The target is a DUF1836 domain-containing protein from Lachnospiraceae.

Target sequence: MTDVHAEKIISALENFQMPAYAEIPDVGLYLKQVVKYINGYLDPVLSESLTISMVSNYVKQKLVPNPVHKMYLRDQIAFLFYISISKCVLSLDEIRFLLQVSQKKHTAEDAYELFRSQLETALHHIVREGDPIPAVGSDDSEERILLRNTVITISHKIYMDQYFYYSQLIEKEREQSNTAK

Starting binder sequence: MSVEEADSMFKRFAKLKVEYEKTGSEEVLNQLKAVGDEYAKKAGLSKKQMVQIMGAYVEEYKAEQ

The predicted pose of the binder on its target:
Amino acid sequence: MTDVHAEKIISALENFQMPAYAEIPDVGLYLKQVVKYINGYLDPVLSESLTISMVSNYVKQKLVPNPVHKMYLRDQIAFLFYISISKCVLSLDEIRFLLQVSQKKHTAEDAYELFRSQLETALHHIVREGDPIPAVGSDDSEERILLRNTVITISHKIYMDQYFYYSQLIEKEREQSNTAK
Amino acid sequence: MSVEEADSMFKRFAKLKVEYEKTGSEEVLNQLKAVGDEYAKKAGLSKKQMVQIMGAYVEEYKAEQ
Repeated sequence: MTDVHAEKIISALENFQMPAYAEIPDVGLYLKQVVKYINGYLDPVLSESLTISMVSNYVKQKLVPNPVHKMYLRDQIAFLFYISISKCVLSLDEIRFLLQVSQKKHTAEDAYELFRSQLETALHHIVREGDPIPAVGSDDSEERILLRNTVITISHKIYMDQYFYYSQLIEKEREQSNTAK
Repeated sequence: MSVEEADSMFKRFAKLKVEYEKTGSEEVLNQLKAVGDEYAKKAGLSKKQMVQIMGAYVEEYKAEQ
């Protein structure tokens, strides 16, 4: 593994953050604005960008409440963050199941903040410590076990996607340097 | 801020942006900055985020012209 390889992966994952729930605009965004907003946070770490078609499909499948006068509010944007990230390792049916489990125990705000905190912690740990993701308190509930396992799976998937992306980029740079001579 | 108020600000921003591109008017630019700053403050967004969000609306607005 090259030093450039490690530095780029470490930078991408250490700098990852989602907006706090309170930072998500609750003034209404049109569909294209929502896609721009979310991809601004997620494009550095995800291999696929959120698209207008994907958002429309999630609304059609009732994973996200319908927009109000074509405008998306804070809760809808929070669900879209969760869906967009989780989709890299879960099917939409699996995501629906987990959302239903979460909604029985948490407000949208609490569920979002728990997911954000766990994911940011997992991504920061995977590049710096190499240790298992620390548990947040003692919690045996099925909901918390499912959340922890989902976050662990996502974090490893993101790491591997970044590894392959930068591996291919470095190889292209070597090929260009050799031909330029 | 209501969805109606946000929509009004998007439309006003887009109109000012197009006018500024046509005229280069400093007065129009000042009005554009004022609308953008007001939206960012009310929505709780950074200036960078406001520019991205307003830019997405301006692209749609121009495509409909």

All structures and binding outcomes described here are computed predictions, not measurements.

Carrying L to P at position 45, the binder is predicted to attach to the target less firmly than the starting design. In that parent, L45 lies in the loop before the binder's third helix and packs against the target's P25. The variant cannot be placed on the target with confidence. Proline has a shorter reach than leucine and restricts the backbone, so it may remove a hydrophobic contact or distort the loop. The starting design remains the parent.

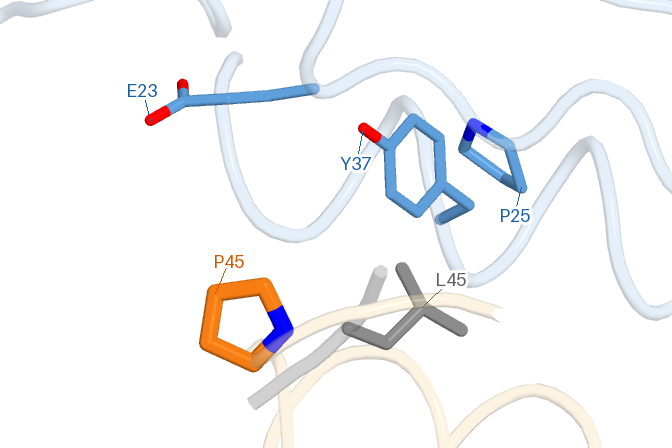
L to P at binder position 45, overlaid on the parent's pose near target E23, P25 and Y37, with the old side chain in gray, the new one in orange and target residues in blue. Here and below, any dashes link polar atoms that lie close in one sampled model; a bond that most other predictions lack is treated as absent in the text.

The mutation A to K at position 6 impairs predicted binding. The parent's A6, in the first helix, rests its methyl group on the target's V27, whereas the lysine variant has no dependable binding pose. A long, charged side chain is plausibly hard to accommodate so close to a nonpolar residue. The mutation is not kept.

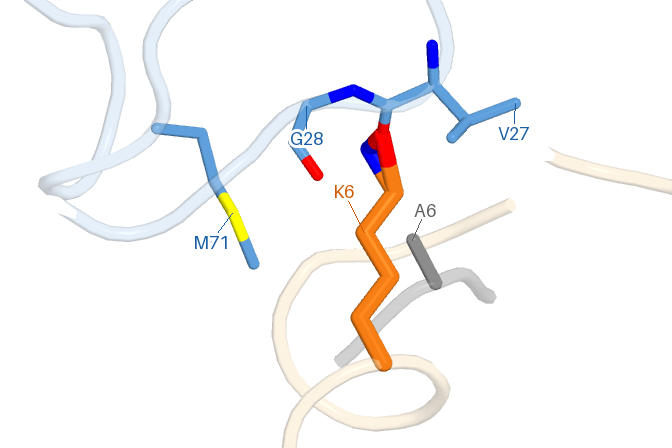
A to K at binder position 6, with target V27, G28 and M71.

Computed binding after I to V at position 53 is far better than that of the parent. In the third helix, I53 packs against the target's L29 and Q33 and makes a backbone hydrogen bond to Q33. Valine, one carbon smaller, keeps both interactions with Q33 and gives up L29, while the binder's L45 gains packing against the target's Y37. The smaller side chain may let the helix seat more favorably, which would account for a new contact some way from the mutation. This variant becomes the parent.

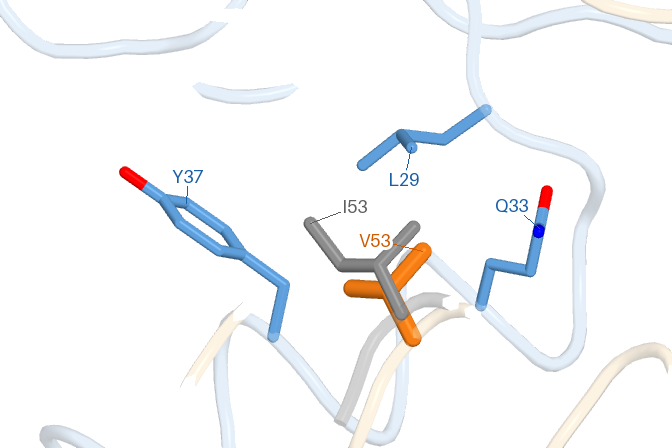
I to V at binder position 53, with target L29, Q33 and Y37.

With A to V at position 6, the binder is expected to hold the target far less firmly. In the current parent, A6 packs against the target's M71, and with valine the model finds no reliable arrangement of the complex. Valine is nonpolar, so charge cannot explain both this result and the earlier one with lysine. Added bulk is the likelier common cause, and valine's branching is also less favorable in a helix. Alanine stays.

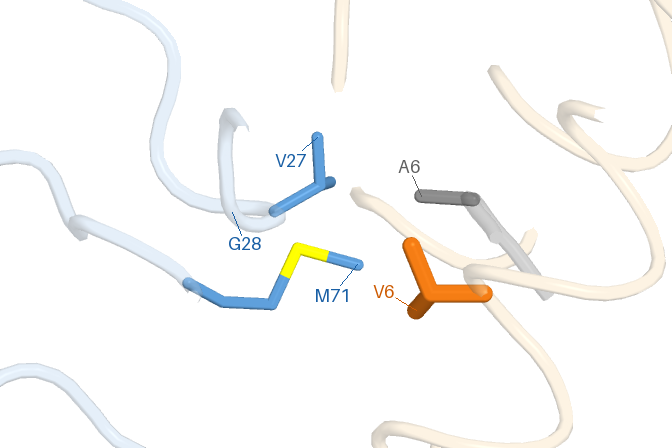
A to V at binder position 6, with target V27, G28 and M71.

Combining V to Q at position 53 with E to A at position 59 severely impairs modelled binding. The parent's V53 packs and makes its backbone hydrogen bond at the target's Q33, while its E59 has no persistent contact with the target. The variant's placement is uncertain. Suspicion falls on the longer, polar glutamine at a close packing site, but the two mutations are not tested separately. Neither is retained.

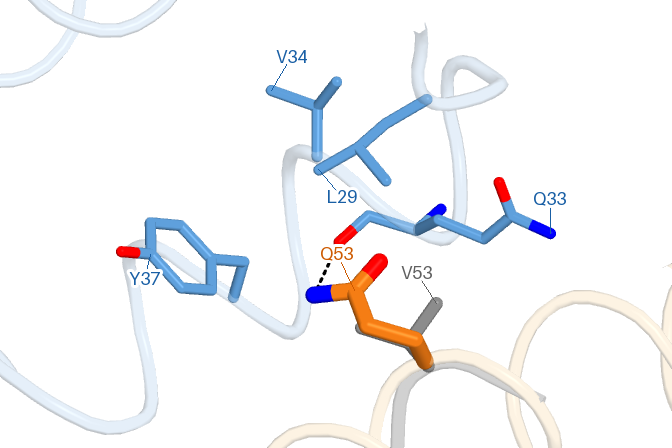
V to Q at binder position 53, with target L29, Q33, V34 and Y37.

Predicted binding after D to M at position 7 is far worse than the parent's. D7, in the first helix, forms a hydrogen bond with the target's Y30 and packs against both Y30 and M71. Methionine offers more nonpolar surface but cannot match a carboxylate as a partner for the tyrosine, and no credible pose emerges. The hydrogen bond probably helps to fix the helix in place, and the parent keeps D7.

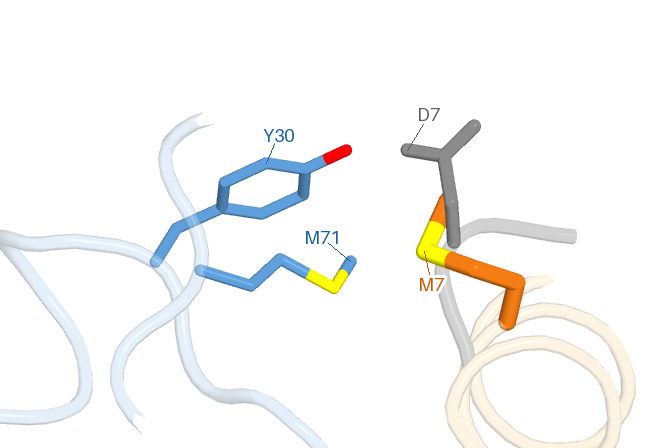
D to M at binder position 7, with target Y30 and M71.

Carrying D to L at position 7 and Y to E at position 57, the binder is predicted to attach far less firmly. In the parent, both residues meet the target's Y30: D7 hydrogen bonds to it, and Y57, from the third helix, packs against it and Q33. The variant, which has no well-defined pose, lacks both the carboxylate at 7 and the aromatic ring at 57. The outcome agrees with that for methionine at 7, though the cost of losing Y57 cannot be isolated. The pair is discarded.

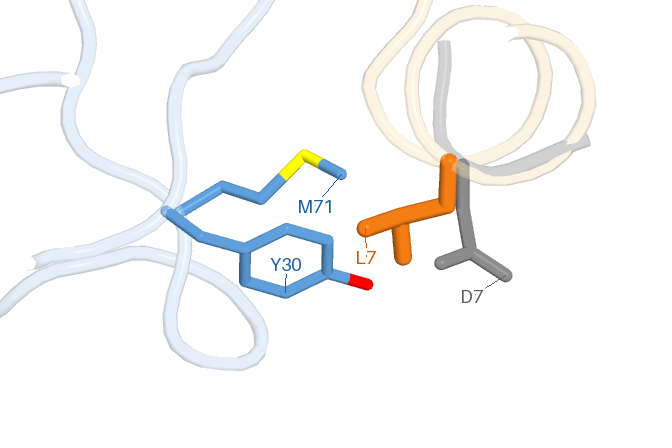
D to L at binder position 7, overlaid on the parent's pose beside target Y30 and M71.

The mutation Y to T at position 39 sharply weakens computed binding. Y39 extends from the binder's second helix to pack against the target's V27. With threonine, the binder no longer docks convincingly. The short side chain probably cannot cover V27 as the ring does, and it may also support the helical bundle less well. The parent is unchanged.

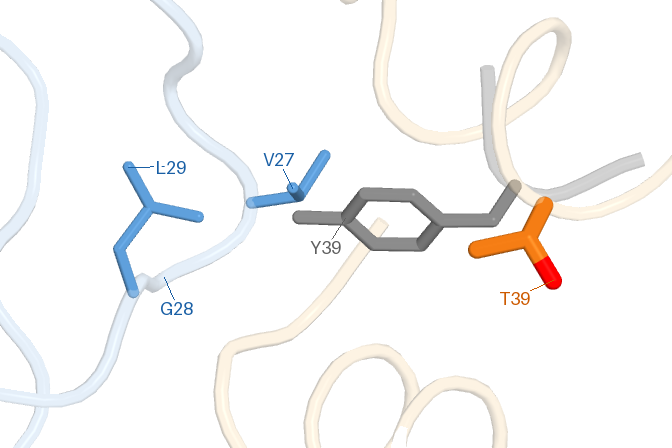
Y to T at binder position 39, overlaid on the parent's pose near target V27, G28 and L29.

Modelled binding after V to F at position 53 is worse than that of the parent. Phenylalanine keeps the backbone hydrogen bond to the target's Q33 but trades packing on that residue for packing on P25, L29 and Y37. Elsewhere, the binder's V3 gains the target's L73, and its E59 forms a salt bridge with the target's K36. Against this, binder D7 stops packing on target Y30, binder L45 leaves target Y37, and binder Q49 loses its hydrogen bond to target Y41. The large ring appears to win its own contacts by displacing others, so valine is kept.

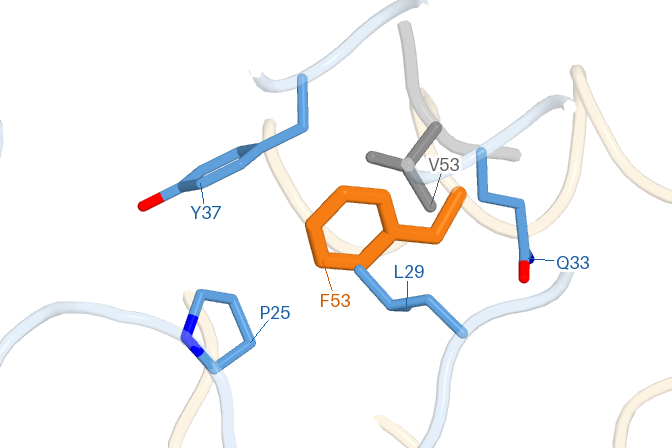
V to F at binder position 53, with target P25, L29, Q33 and Y37.

With L to R at position 45, the binder is expected to attach far less firmly. The parent's L45 now packs against both P25 and Y37 of the target, and the arginine variant yields no trustworthy complex. A charged group is poorly suited to these two rings' nonpolar surfaces. Together with the proline result, this suggests that the site needs a hydrophobic side chain of leucine's reach, and L45 stays.

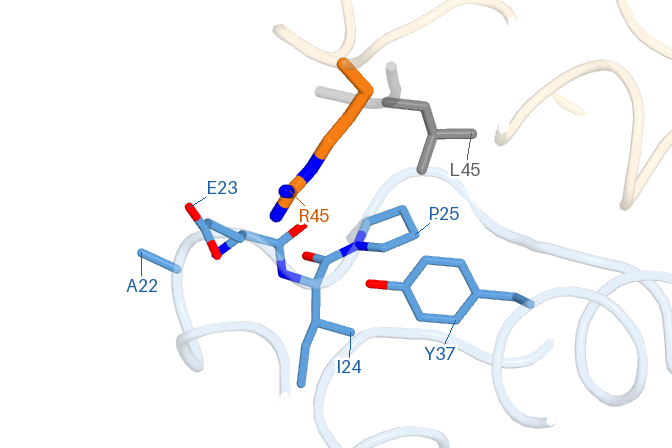
L to R at binder position 45, overlaid on the parent's pose near target A22, E23, I24, P25 and Y37.

Pairing A to S at position 6 with Q to M at position 52 improves predicted binding. Where A6 packs against the target's M71, S6 forms a hydrogen bond to the backbone of the target's V27. In the third helix, Q52 only grazes the target's K36, and M52 lightly brushes K36 and G40. The binder's D7 also loses its packing on the target's Y30. Serine's hydroxyl, which adds a polar contact with little bulk, is an attractive explanation, but the gain cannot be assigned to either mutation alone. Both are carried forward in the new parent.

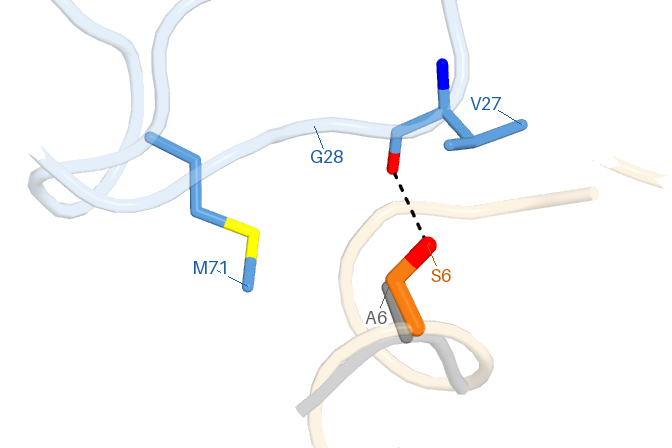
A to S at binder position 6, with target V27, G28 and M71.

Computed binding after S to Y at position 2 and Y to T at position 39 is far worse than the parent's. S2, near the binder's N-terminus, makes only a glancing contact with the target's V27, against which Y39 packs. The variant's position on the target is unresolved. Threonine at 39 was highly damaging by itself in an earlier parent and could suffice here; tyrosine at 2 evidently does not compensate. Neither mutation is adopted.

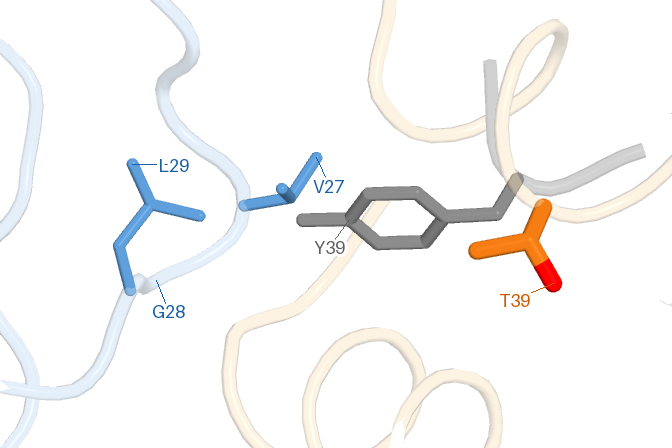
Y to T at binder position 39, overlaid on the parent's pose beside target V27, G28 and L29.

Carrying F to Y at position 10, the binder is predicted to attach far more firmly. F10, in the first helix, packs against the target's Y30, Q33 and M71. Tyrosine preserves all of this and adds a hydrogen bond to the backbone of the target's G28. The gain most likely comes from the hydroxyl, which finds a partner without disturbing an already well-placed ring. This variant becomes the parent.

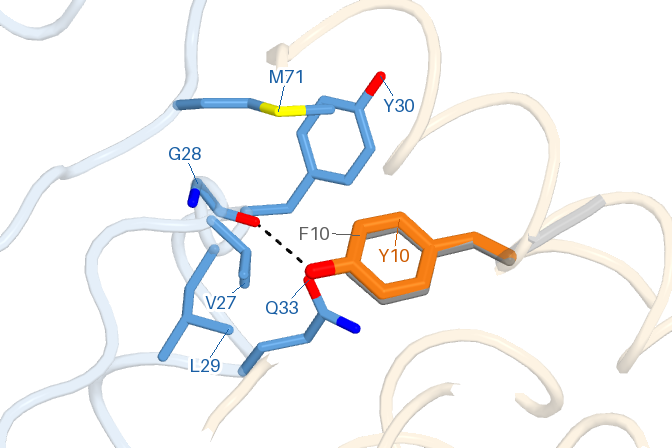
F to Y at binder position 10, with target V27, G28, L29, Y30, Q33 and M71.

The mutation M to F at position 52 impairs modelled binding. In the current parent, M52 packs against the target's K36, which F52 only skims. Flexible methionine can presumably lie along the lysine's hydrocarbon chain in a way that a rigid ring cannot. Methionine is retained.

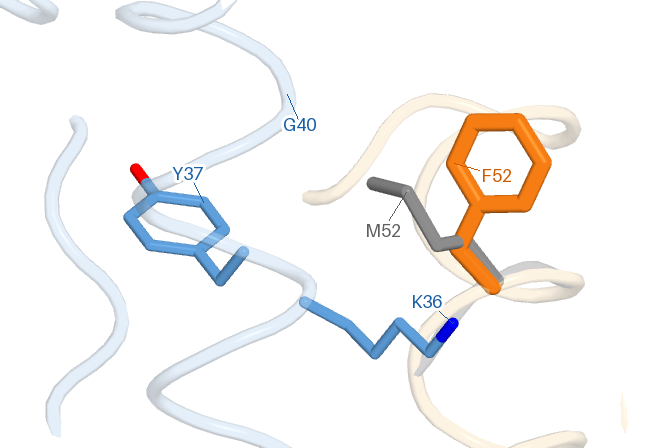
M to F at binder position 52, with target K36, Y37 and G40.

Predicted binding after E to N at position 4 and S to Y at position 6 is worse than that of the parent. E4, in the first helix, has a marginal contact with the target's H69, and N4 makes no lasting contact. S6 hydrogen bonds to the backbone of the target's V27 and, in this parent, packs against M71. Y6 replaces both interactions with packing on V27, and the binder's M1 loses its own contact with that residue. This fits a preference for small side chains at 6, although a contribution from position 4 cannot be excluded. The parent stands.

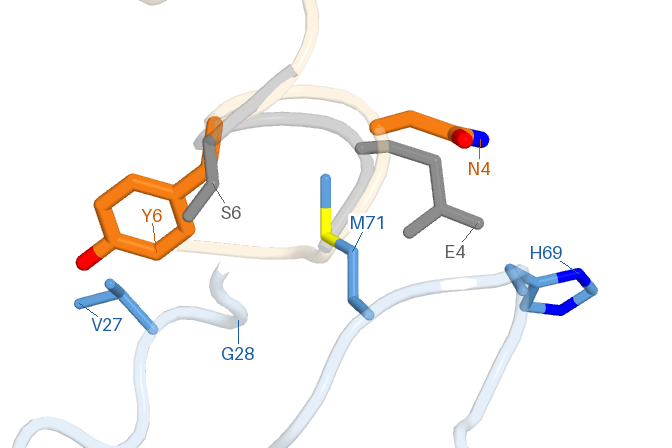
S to Y at binder position 6 and E to N at position 4, with target V27, G28, H69 and M71.

The best design overall carries A to S at position 6, F to Y at position 10, Q to M at position 52 and I to V at position 53. It has a confidently modelled interface and is predicted to bind far better than the starting design.

Final binder sequence: MSVEESDSMYKRFAKLKVEYEKTGSEEVLNQLKAVGDEYAKKAGLSKKQMVMVMGAYVEEYKAEQ

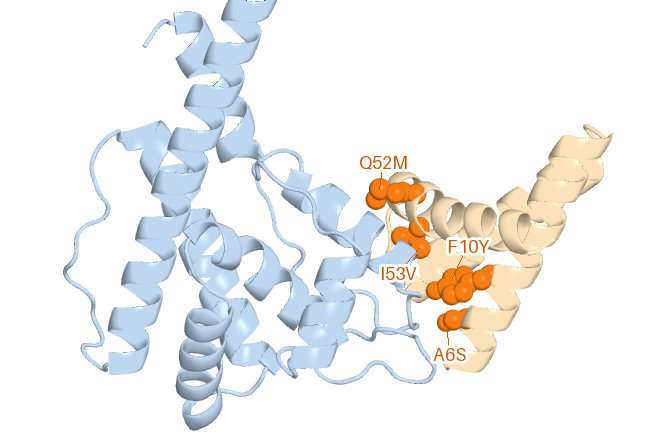
The whole final complex, with the target in pale blue, the binder in pale orange and side chains that differ from the start as orange spheres.

The predictions favor a binder that meets the target's loop from P25 to Y30 with both close packing and hydrogen bonds. On the binder's first helix, this means a small residue at 6, with serine reaching the backbone of target V27, aspartate at 7 for target Y30, and tyrosine at 10 for the backbone of target G28. All three also pack against target M71. The binder's aromatic Y39 covers target V27, and its hydrophobic L45 lies against target P25 and Y37.

Along the third helix, the predictions favor compact valine at 53 against target Q33, and flexible methionine over phenylalanine at 52 beside target K36. The binder's Y57 packs on target Y30 and Q33, its Q49 hydrogen bonds to target Y41, and its E60 forms a salt bridge with target K32, although none of these three is tested by a mutation of its own. The predictions argue against bulk at binder positions 6 and 53, a nonpolar replacement at 7, threonine in place of the ring at 39, and proline or arginine at 45.